# Substitutions in a minibinder against a DNA methyltransferase repair protein

The target was methylated-DNA--[protein]-cysteine S-methyltransferase from Alphaproteobacteria.

Target sequence: MEKSRFHLFDTAVGRCAVLWRGDRLTGVVLPSPNDAATRDAVKRRAGAVIDSPPPAFVQNAIDAIVRLCNGAPEAFTDAPLDRDAIEPFANKVYDILTRVPFGETTTYGAIAQELGDKGLSRAVGAALGANPFPIIIPCHRVVASGGKMGGFTAPGGTDTKRRLLEIEGAFAAEKLPLFGR

Starting minibinder: SRHDEEMEELAIEAYYNYKQGYAEYDEAGLNKYKRELEAYVAEPGADEDLKEWAREVLALLNQ

Modelled complex:
Amino acid sequence: MEKSRFHLFDTAVGRCAVLWRGDRLTGVVLPSPNDAATRDAVKRRAGAVIDSPPPAFVQNAIDAIVRLCNGAPEAFTDAPLDRDAIEPFANKVYDILTRVPFGETTTYGAIAQELGDKGLSRAVGAALGANPFPIIIPCHRVVASGGKMGGFTAPGGTDTKRRLLEIEGAFAAEKLPLFGR
Amino acid sequence: SRHDEEMEELAIEAYYNYKQGYAEYDEAGLNKYKRELEAYVAEPGADEDLKEWAREVLALLNQ
């Protein structure tokens, strides 16, 4: 039985973890205040995991995440994600999300509308909260409509979503329809 | 209404940011979501289905 593995690595938004099993990535864990908290989040995600040196395909994903956090657009087209265990609806949400480019945002309602039913916004939010690959599948690019992002989506402090959006330059876009007011 | 739609998206965002861990370590940001949702739940005439869902989200955030 293949063992789950992880590795901690530094980025401009903090120290992240990457997880893999065999030849597939199984997760990314966003920064916590310290390594102990991040290791706890890894254990909550994957249970028994082994801190291991990353093989080449994992190191490639690490390097792309680091570049993105330093302001470089990355599409992660070569990252081998294990999406087989993901609910079909969530995978549809993630497919839409991977088409939202670096520096752009969308809304929960816009994703729901693309899926054919504006009433799906809450289910979209659930899929985003369950995203095992934050950054790679760019859930940080989904924001609430109305008000500036700094009012609702990027509250004070050092939260990772706000920092990622700032790095990407994804504030209020001149182009509609993401304006409130 | 537009207000109801904006508050629904706020509740969705609060839920998602909490579940994803984006806001877990930003207590001030979490409290802003809570205050906005609490004010909405208290509004007379607001959509009762959305108020109920906002209460469910608040219960989650208060864990």
């Amino acid at each position: 039985m293949e063992k789950s593995r992880f590795h901690l690595f530094d980025t401009a938004v903090g120290r992240c973890a990457v997880l893999w099993r065999g030849d597939r990535l199984t997760g990314v864990v966003l920064p916590s205040p310290n390594d102990a908290a991040t290791r706890d989040a890894v254990k909550r995600r994957a249970g028994a995991v082994i801190d291991s040196p990353p093989p080449a395909f994992v190191q490639n994903a690490i390097d792309a995440i680091v570049r993105l956090c330093n302001g470089a657009p990355e599409a992660f087209t070569d990252a081998p994600l294990d999406r087989d265990a993901i609910e079909p609806f969530a995978n549809k949400v993630y497919d839409i999300l991977t088409r939202v480019p670096f520096g752009e945002t969308t809304t929960y309602g816009a994703i729901a509308q693309e899926l054919g039913d504006k009433g799906l916004s809450r289910a979209v939010g659930a899929a985003l909260g369950a995203n095992p690959f934050p950054i790679i599948i760019p859930c940080h690019r989904v924001v609430a409509s109305g008000g500036k992002m700094g009012g609702f989506t990027a509250p004070g402090g050092t939260d990772t979503k706000r920092r990622l959006l700032e790095i990407e330059g994804a504030f209020a876009a001149e182009k509609l329809p993401l304006f409130g007011r | 209404s537009r207000h109801d739609e904006e508050m629904e998206e706020l509740a969705i965002e609060a839920y998602y940011n909490y579940k994803q861990g984006y806001a877990e370590y930003d207590e001030a940001g979490l409290n802003k979501y809570k205050r906005e949702l609490e004010a909405y739940v208290a509004e007379p005439g607001a959509d009762e289905d959305l108020k109920e869902w906002a209460r469910e989200v608040l219960a989650l955030l208060n864990q």

All structures and outcomes described here came from computational prediction, and none was measured in a laboratory.

## 1. G29I

The first step placed a branched hydrophobic side chain at binder Gly29, a helix 2 residue with no stable target contact. Predicted affinity was essentially unchanged, and the starting design remained the current lead. Ile29 found no steady partner either, while binder Tyr22 lost its contacts with target Cys139 and His140.

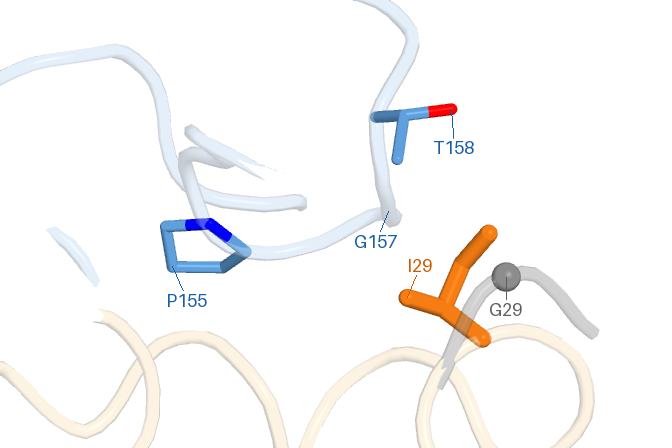
G29I, with the old residue in gray, the new one in orange, and target Pro155, Gly157 and Thr158 in blue. Only one of the repeated predictions is pictured each time, with dashes for its possible hydrogen bonds; a bond that most other predictions lack is treated as absent in the text.

## 2. E13K+Y25V

Binder Glu13, in helix 1, lay against target Tyr108 and Phe152 and formed a salt bridge with Lys161. In the binder's loop, Tyr25 touched target Pro33 and hydrogen-bonded to Ser32. Replacing both decreased predicted affinity, and the pair was dropped. The variant could not be placed reliably. A lysine facing target Lys161 may have been repelled, but the loss of the tyrosine could also have mattered.

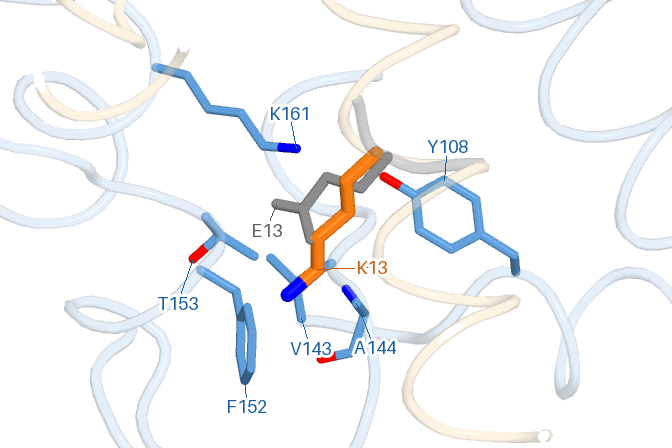
E13K overlaid on the earlier pose, with target Tyr108, Phe152 and Lys161.

## 3. L50D

Leu50, in binder helix 3, only grazed target Arg122. The predicted effect of aspartate was negative, so leucine stayed. No dependable binding geometry emerged. Although an acid might pair with arginine, aspartate is a poor helix former and may have disturbed the binder's own hydrophobic packing.

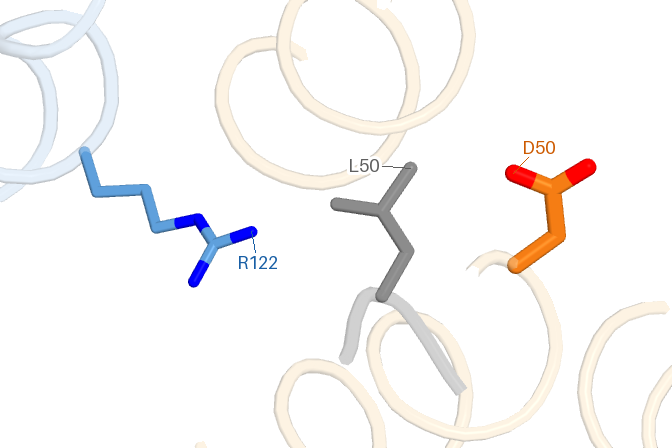
L50D overlaid on the earlier pose, beside target Arg122.

## 4. E24H

This substitution removed the charge of Glu24, a binder loop residue without a persistent target partner. The predicted effect was neutral, and the current lead stood. His24 likewise made no lasting contact, suggesting that the position contributed little in this background.

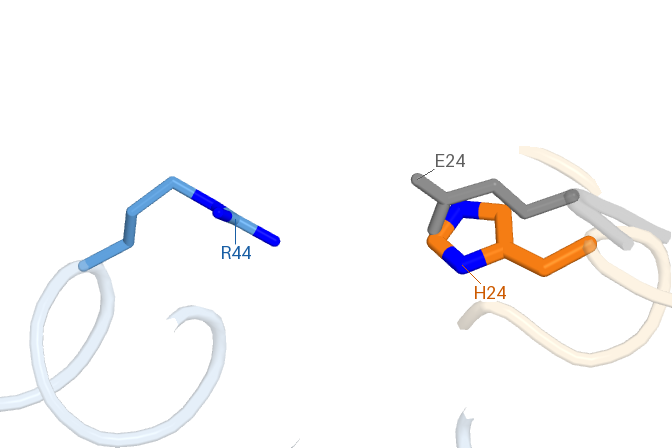
E24H with target Arg44.

## 5. L10F

Binder Leu10, in helix 1, rested against target Phe152. Enlarging it to phenylalanine left predicted affinity about level, and the substitution was not kept. The new ring made no steady target contact, and binder Tyr33 also stopped packing against target Phe152. That packing was apparently dispensable.

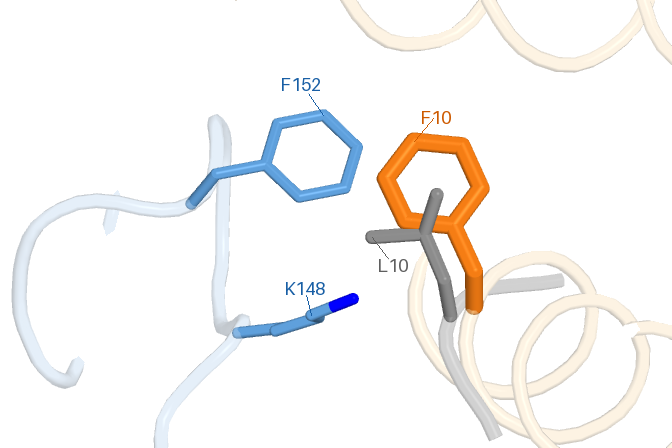
L10F with target Lys148 and Phe152.

## 6. W53Y

In binder helix 3, Trp53 lay against target Arg122. With tyrosine in its place, predicted affinity increased, and the variant became the current lead. Tyr53 retained the arginine contact, and binder Gln20 gained one with target Gly129. Both rings can interact favorably with a guanidinium group, but the smaller one may have let the binder settle more closely.

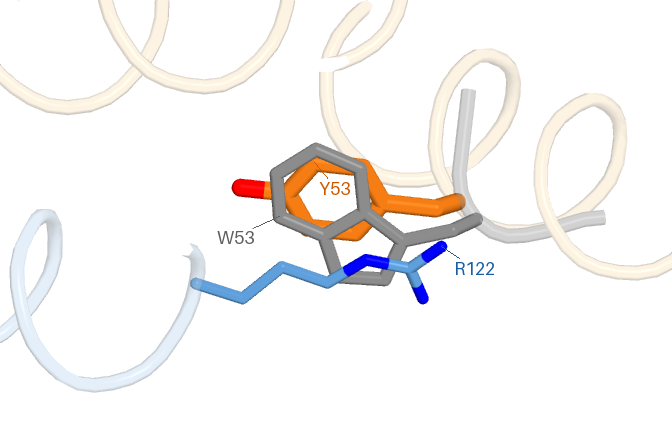
W53Y beside target Arg122.

## 7. Y15G+D26H

Tyr15 of binder helix 1 covered target Gly125 and Ala126, while the binder's loop residue Asp26 touched target Gly157 and the similarly charged Asp159. Predicted affinity decreased sharply when both were replaced, and neither substitution was retained. The complex was too uncertain to assign contacts. Glycine removes a packing surface and destabilizes helices, a plausible cause that could not be separated from the histidine's effect.

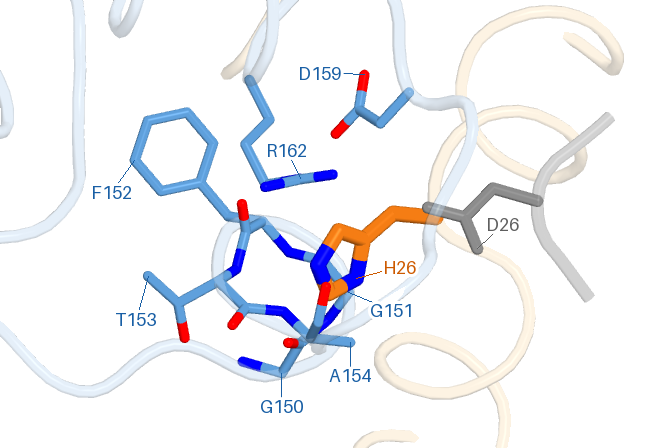
D26H overlaid on the earlier pose, with target residues including Ala154, Asp159 and Arg162.

## 8. E13Q

In the current lead, Glu13 touched target Tyr108 and paired with Lys161. Exchanging its acid for an amide made little difference to predicted affinity, so glutamate remained. Gln13 gave up the salt bridge but contacted target Tyr108 and Gly150 and hydrogen-bonded to the Ala144 backbone. These contacts may have offset both that loss and the separation of binder Gln20 from target Gly129.

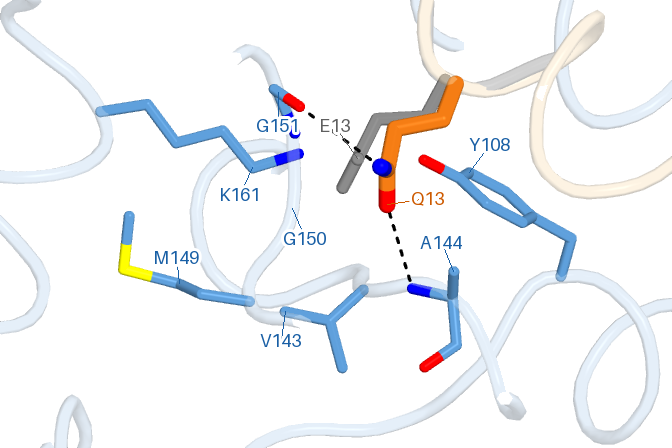
E13Q with target Tyr108, Ala144, Gly150 and Lys161.

## 9. E13F+Y22M

Binder Glu13 was replaced together with loop residue Tyr22, which nestled among target Leu30, Cys139, His140, Thr160 and Lys161. The predicted effect was negative, and the pair was set aside. Phe13 touched target Tyr108 and Gly150, whereas Met22 reached only target Pro155. Target Lys161 lost its salt bridge and its hydrogen bond with binder Asn17. Either vacating the tyrosine's site or stripping away these polar partners could have been responsible.

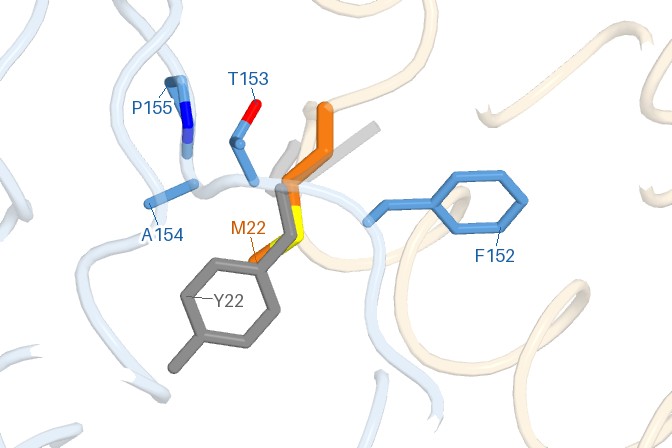
Y22M with the old binder overlaid on the new pose, near target Phe152 to Pro155.

## 10. E8D

Glu8, in binder helix 1, formed a salt bridge with target Arg122. Shortening it by one methylene decreased predicted affinity, and glutamate was kept. Asp8 still reached the arginine, but binder Glu13 lost its bridge to target Lys161. Since that loss was tolerated in step 8, the contacts offered no clear explanation. Aspartate's lower helix propensity may have contributed.

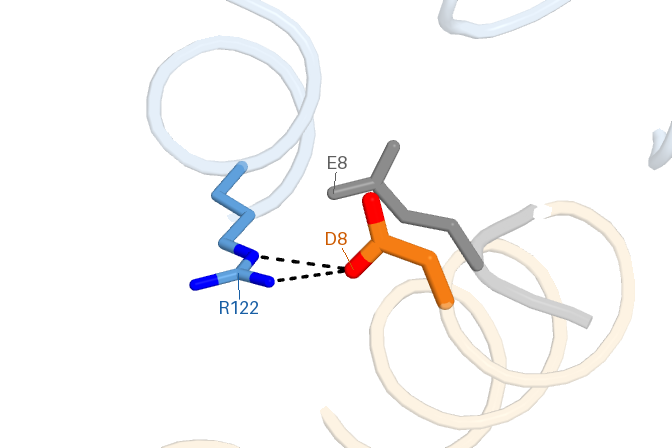
E8D beside target Arg122.

## 11. D26R

This step reversed the charge of binder Asp26, which sat against target Gly157 and Asp159. Predicted affinity held roughly steady, leaving the current lead in place. Arg26 touched target Asp159 without forming a salt bridge, and binder Tyr16 lost contact with target Gly129. Repulsion between the two acids was perhaps only a minor burden.

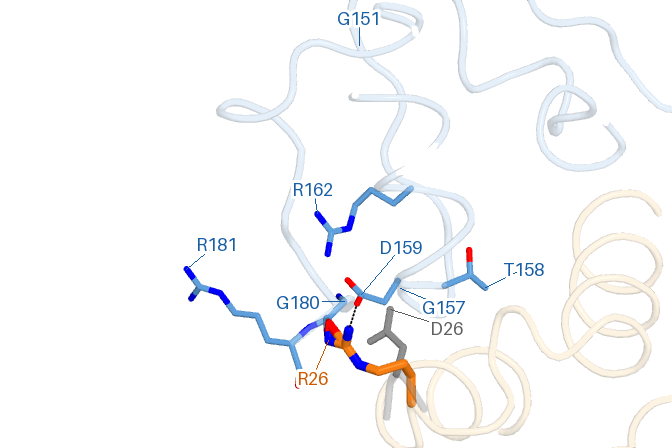
D26R with target residues including Gly157, Asp159 and Arg162.

## 12. E8Y+Y22V

Binder Glu8 supplied a salt bridge to target Arg122, and binder Tyr22 occupied the site around target Leu30 and His140. Substituting both had a strongly negative predicted effect, and the variant was discarded. It had no reliable bound arrangement. Tyrosine cannot supply the acid's charge, and valine lacks the ring's reach, so two separate anchors may have weakened together.

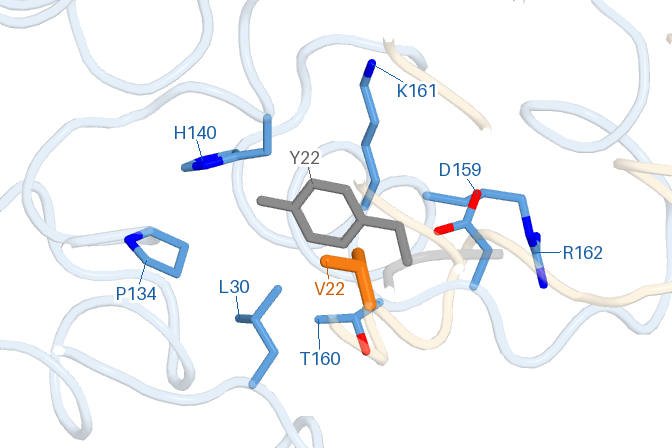
Y22V overlaid on the earlier pose, with target Leu30, His140, Thr160 and Lys161.

## 13. G29A+K32M

In helix 2 of the current lead, Gly29 brushed target Gly151 and Ala154, and binder Lys32 lightly touched the same glycine. The combined predicted effect was negligible, and neither substitution was adopted. Ala29 remained peripheral, while Met32 settled against target Gly150 and Gly151. Any benefit may have been offset elsewhere, as binder Glu13 lost its bridge to target Lys161.

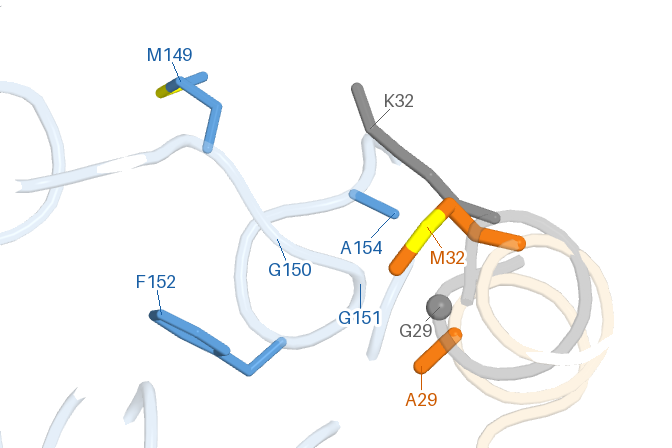
G29A+K32M with target Met149 to Phe152 and Ala154.

## 14. N17D+K32F

Asn17 of binder helix 1 hydrogen-bonded to target Lys161, while binder Lys32 made only glancing contact with target Gly151. Predicted affinity increased with this pair, and both substitutions entered the current lead. Asp17 formed a salt bridge with target Lys161, and Phe32 lay over target Gly150 and Gly151. Charge pairing and a flat ring on exposed backbone were both plausible gains, though neither was isolated.

Nearby, binder Glu13 traded its salt bridge for a hydrogen bond to the target's Ala144 backbone. Binder Glu6 and Glu9 gained contacts with target Gly146 and Gly109, respectively, while binder Tyr15 left target Gly125 and Ala126.

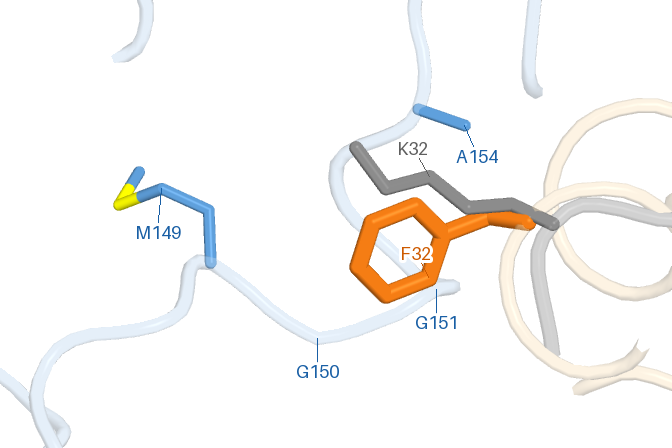
K32F with target Met149, Gly150, Gly151 and Ala154.

## 15. Y16V

Binder Tyr16, in helix 1, lay along target Gly125, Ala126 and Gly129. The much smaller valine had a positive predicted effect and was carried forward. Val16 contacted target Tyr108, Gly125 and Leu128. Binder Glu9, Tyr15 and Lys19 also gained packing against target Ser145, Gly125 and Gly129, respectively. A compact side chain probably allowed the two helices to fit together more snugly.

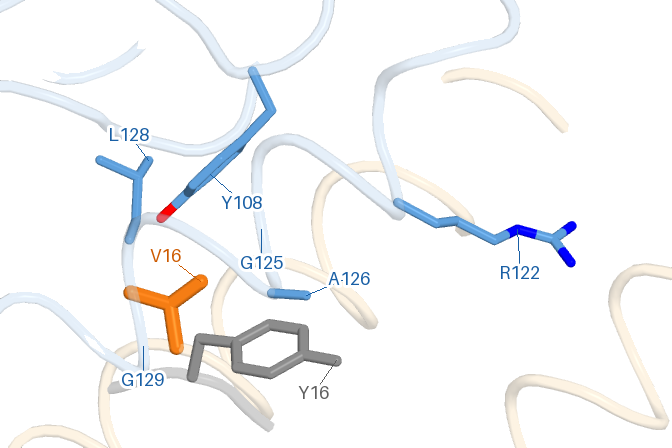
Y16V with target Tyr108, Gly125, Ala126, Leu128 and Gly129.

## 16. E13I+Y25M

Binder Glu13 now touched target Tyr108 and Ala144 and hydrogen-bonded to the latter's backbone, while binder Tyr25 rested on target Ser32 and Pro33. The two substitutions decreased predicted affinity and were rejected. Ile13 kept the packing but not the hydrogen bond, and Met25 had no stable partner. The binder shifted, and its Glu9 lost target Tyr108 and Gly109 while gaining a hydrogen bond to Ser145. Either substitution could have unsettled the fit.

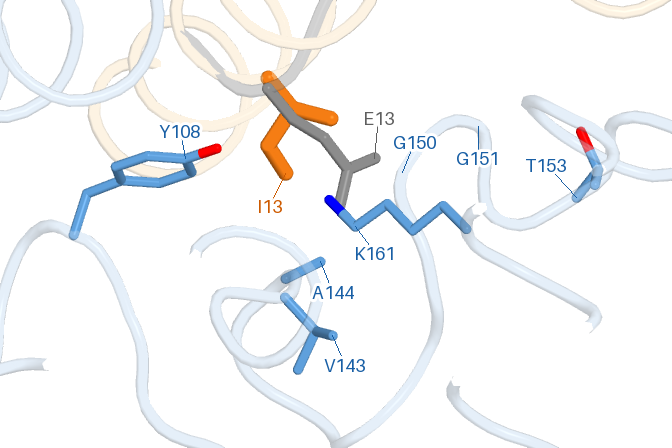
E13I with target residues including Tyr108, Ala144 and Lys161.

## 17. A23L+L50V

Ala23 in the binder's loop had no consistent target contact, and its Leu50 only skimmed target Arg122. Together the substitutions increased predicted affinity, giving a new current lead. Leu23 just reached target Asp159, and Val50 remained marginal to the arginine. Binder Tyr25 gained a backbone hydrogen bond to target Thr158, and binder Asp26 bonded to the target's Asp159 backbone, although binder Glu9 lost packing against target Ser145. The benefit may have been indirect, through a better seated loop, and could not be assigned to either substitution alone.

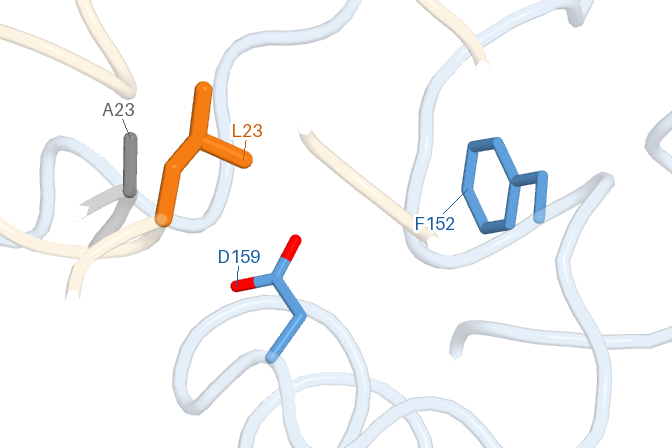
A23L with target Phe152 and Asp159.

## 18. E9T+Y22H

Glu9 of binder helix 1 touched target Tyr108 and Ala144 and hydrogen-bonded to the backbones of Gly109 and Ser145. Binder Tyr22 still filled its site beside target Cys139 and His140. The predicted effect of replacing both was negative, so the current lead was retained. Thr9 kept the packing but lost the hydrogen bonds, His22 touched only target Leu30, and the loop's recently gained hydrogen bonds disappeared. The new side chains were probably too short to preserve these networks.

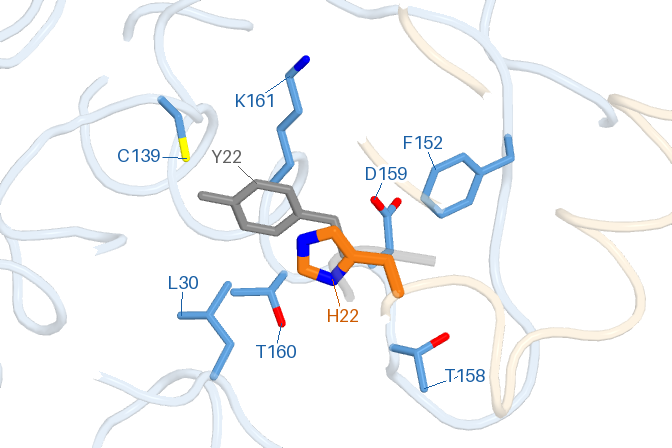
Y22H with target residues including Leu30, Cys139, Thr160 and Lys161.

## The best design and what the predictions favored

The best design carried Y16V+N17D+A23L+K32F+L50V+W53Y. Its predicted affinity was far higher than that of the start, and its interface was modelled with confidence.

Final sequence: SRHDEEMEELAIEAYVDYKQGYLEYDEAGLNFYKRELEAYVAEPGADEDVKEYAREVLALLNQ

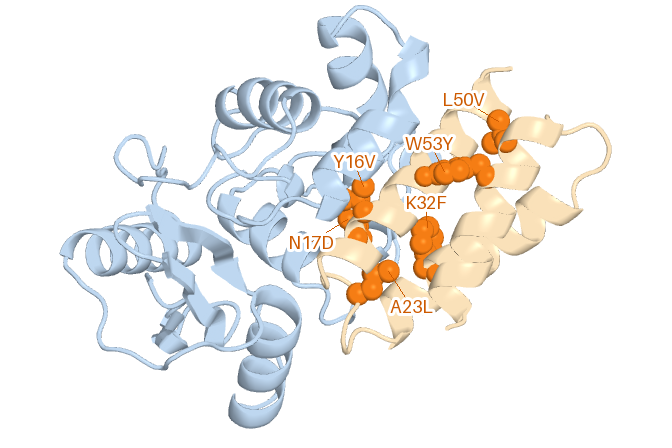
The whole final complex, with the target in pale blue, the binder in pale orange and side chains differing from the start as orange spheres.

The predictions favored a binder whose first helix presented well placed acids: Glu8 for target Arg122, Glu9 for the target backbone at Gly109 and Ser145, and Asp17 for target Lys161. Binder position 13 accepted glutamate or glutamine, and compact valine suited position 16. Aromatic rings served around this helix, with binder Tyr22 beside target Cys139 and His140, binder Tyr25 on target Pro33, binder Phe32 on target Met149 and Gly150, and binder Tyr53 against target Arg122.

The clearest substitutions to avoid were aspartates at binder positions 8 and 50. Every variant that replaced Tyr15, Tyr22 or Tyr25, shortened Glu9, or made position 13 basic or hydrophobic also had lower predicted affinity, although each carried two substitutions. Overall, the predictions favored keeping the binder's polar anchors and loop tyrosines while limiting bulk at position 16, opposite the target's glycine-bearing helix.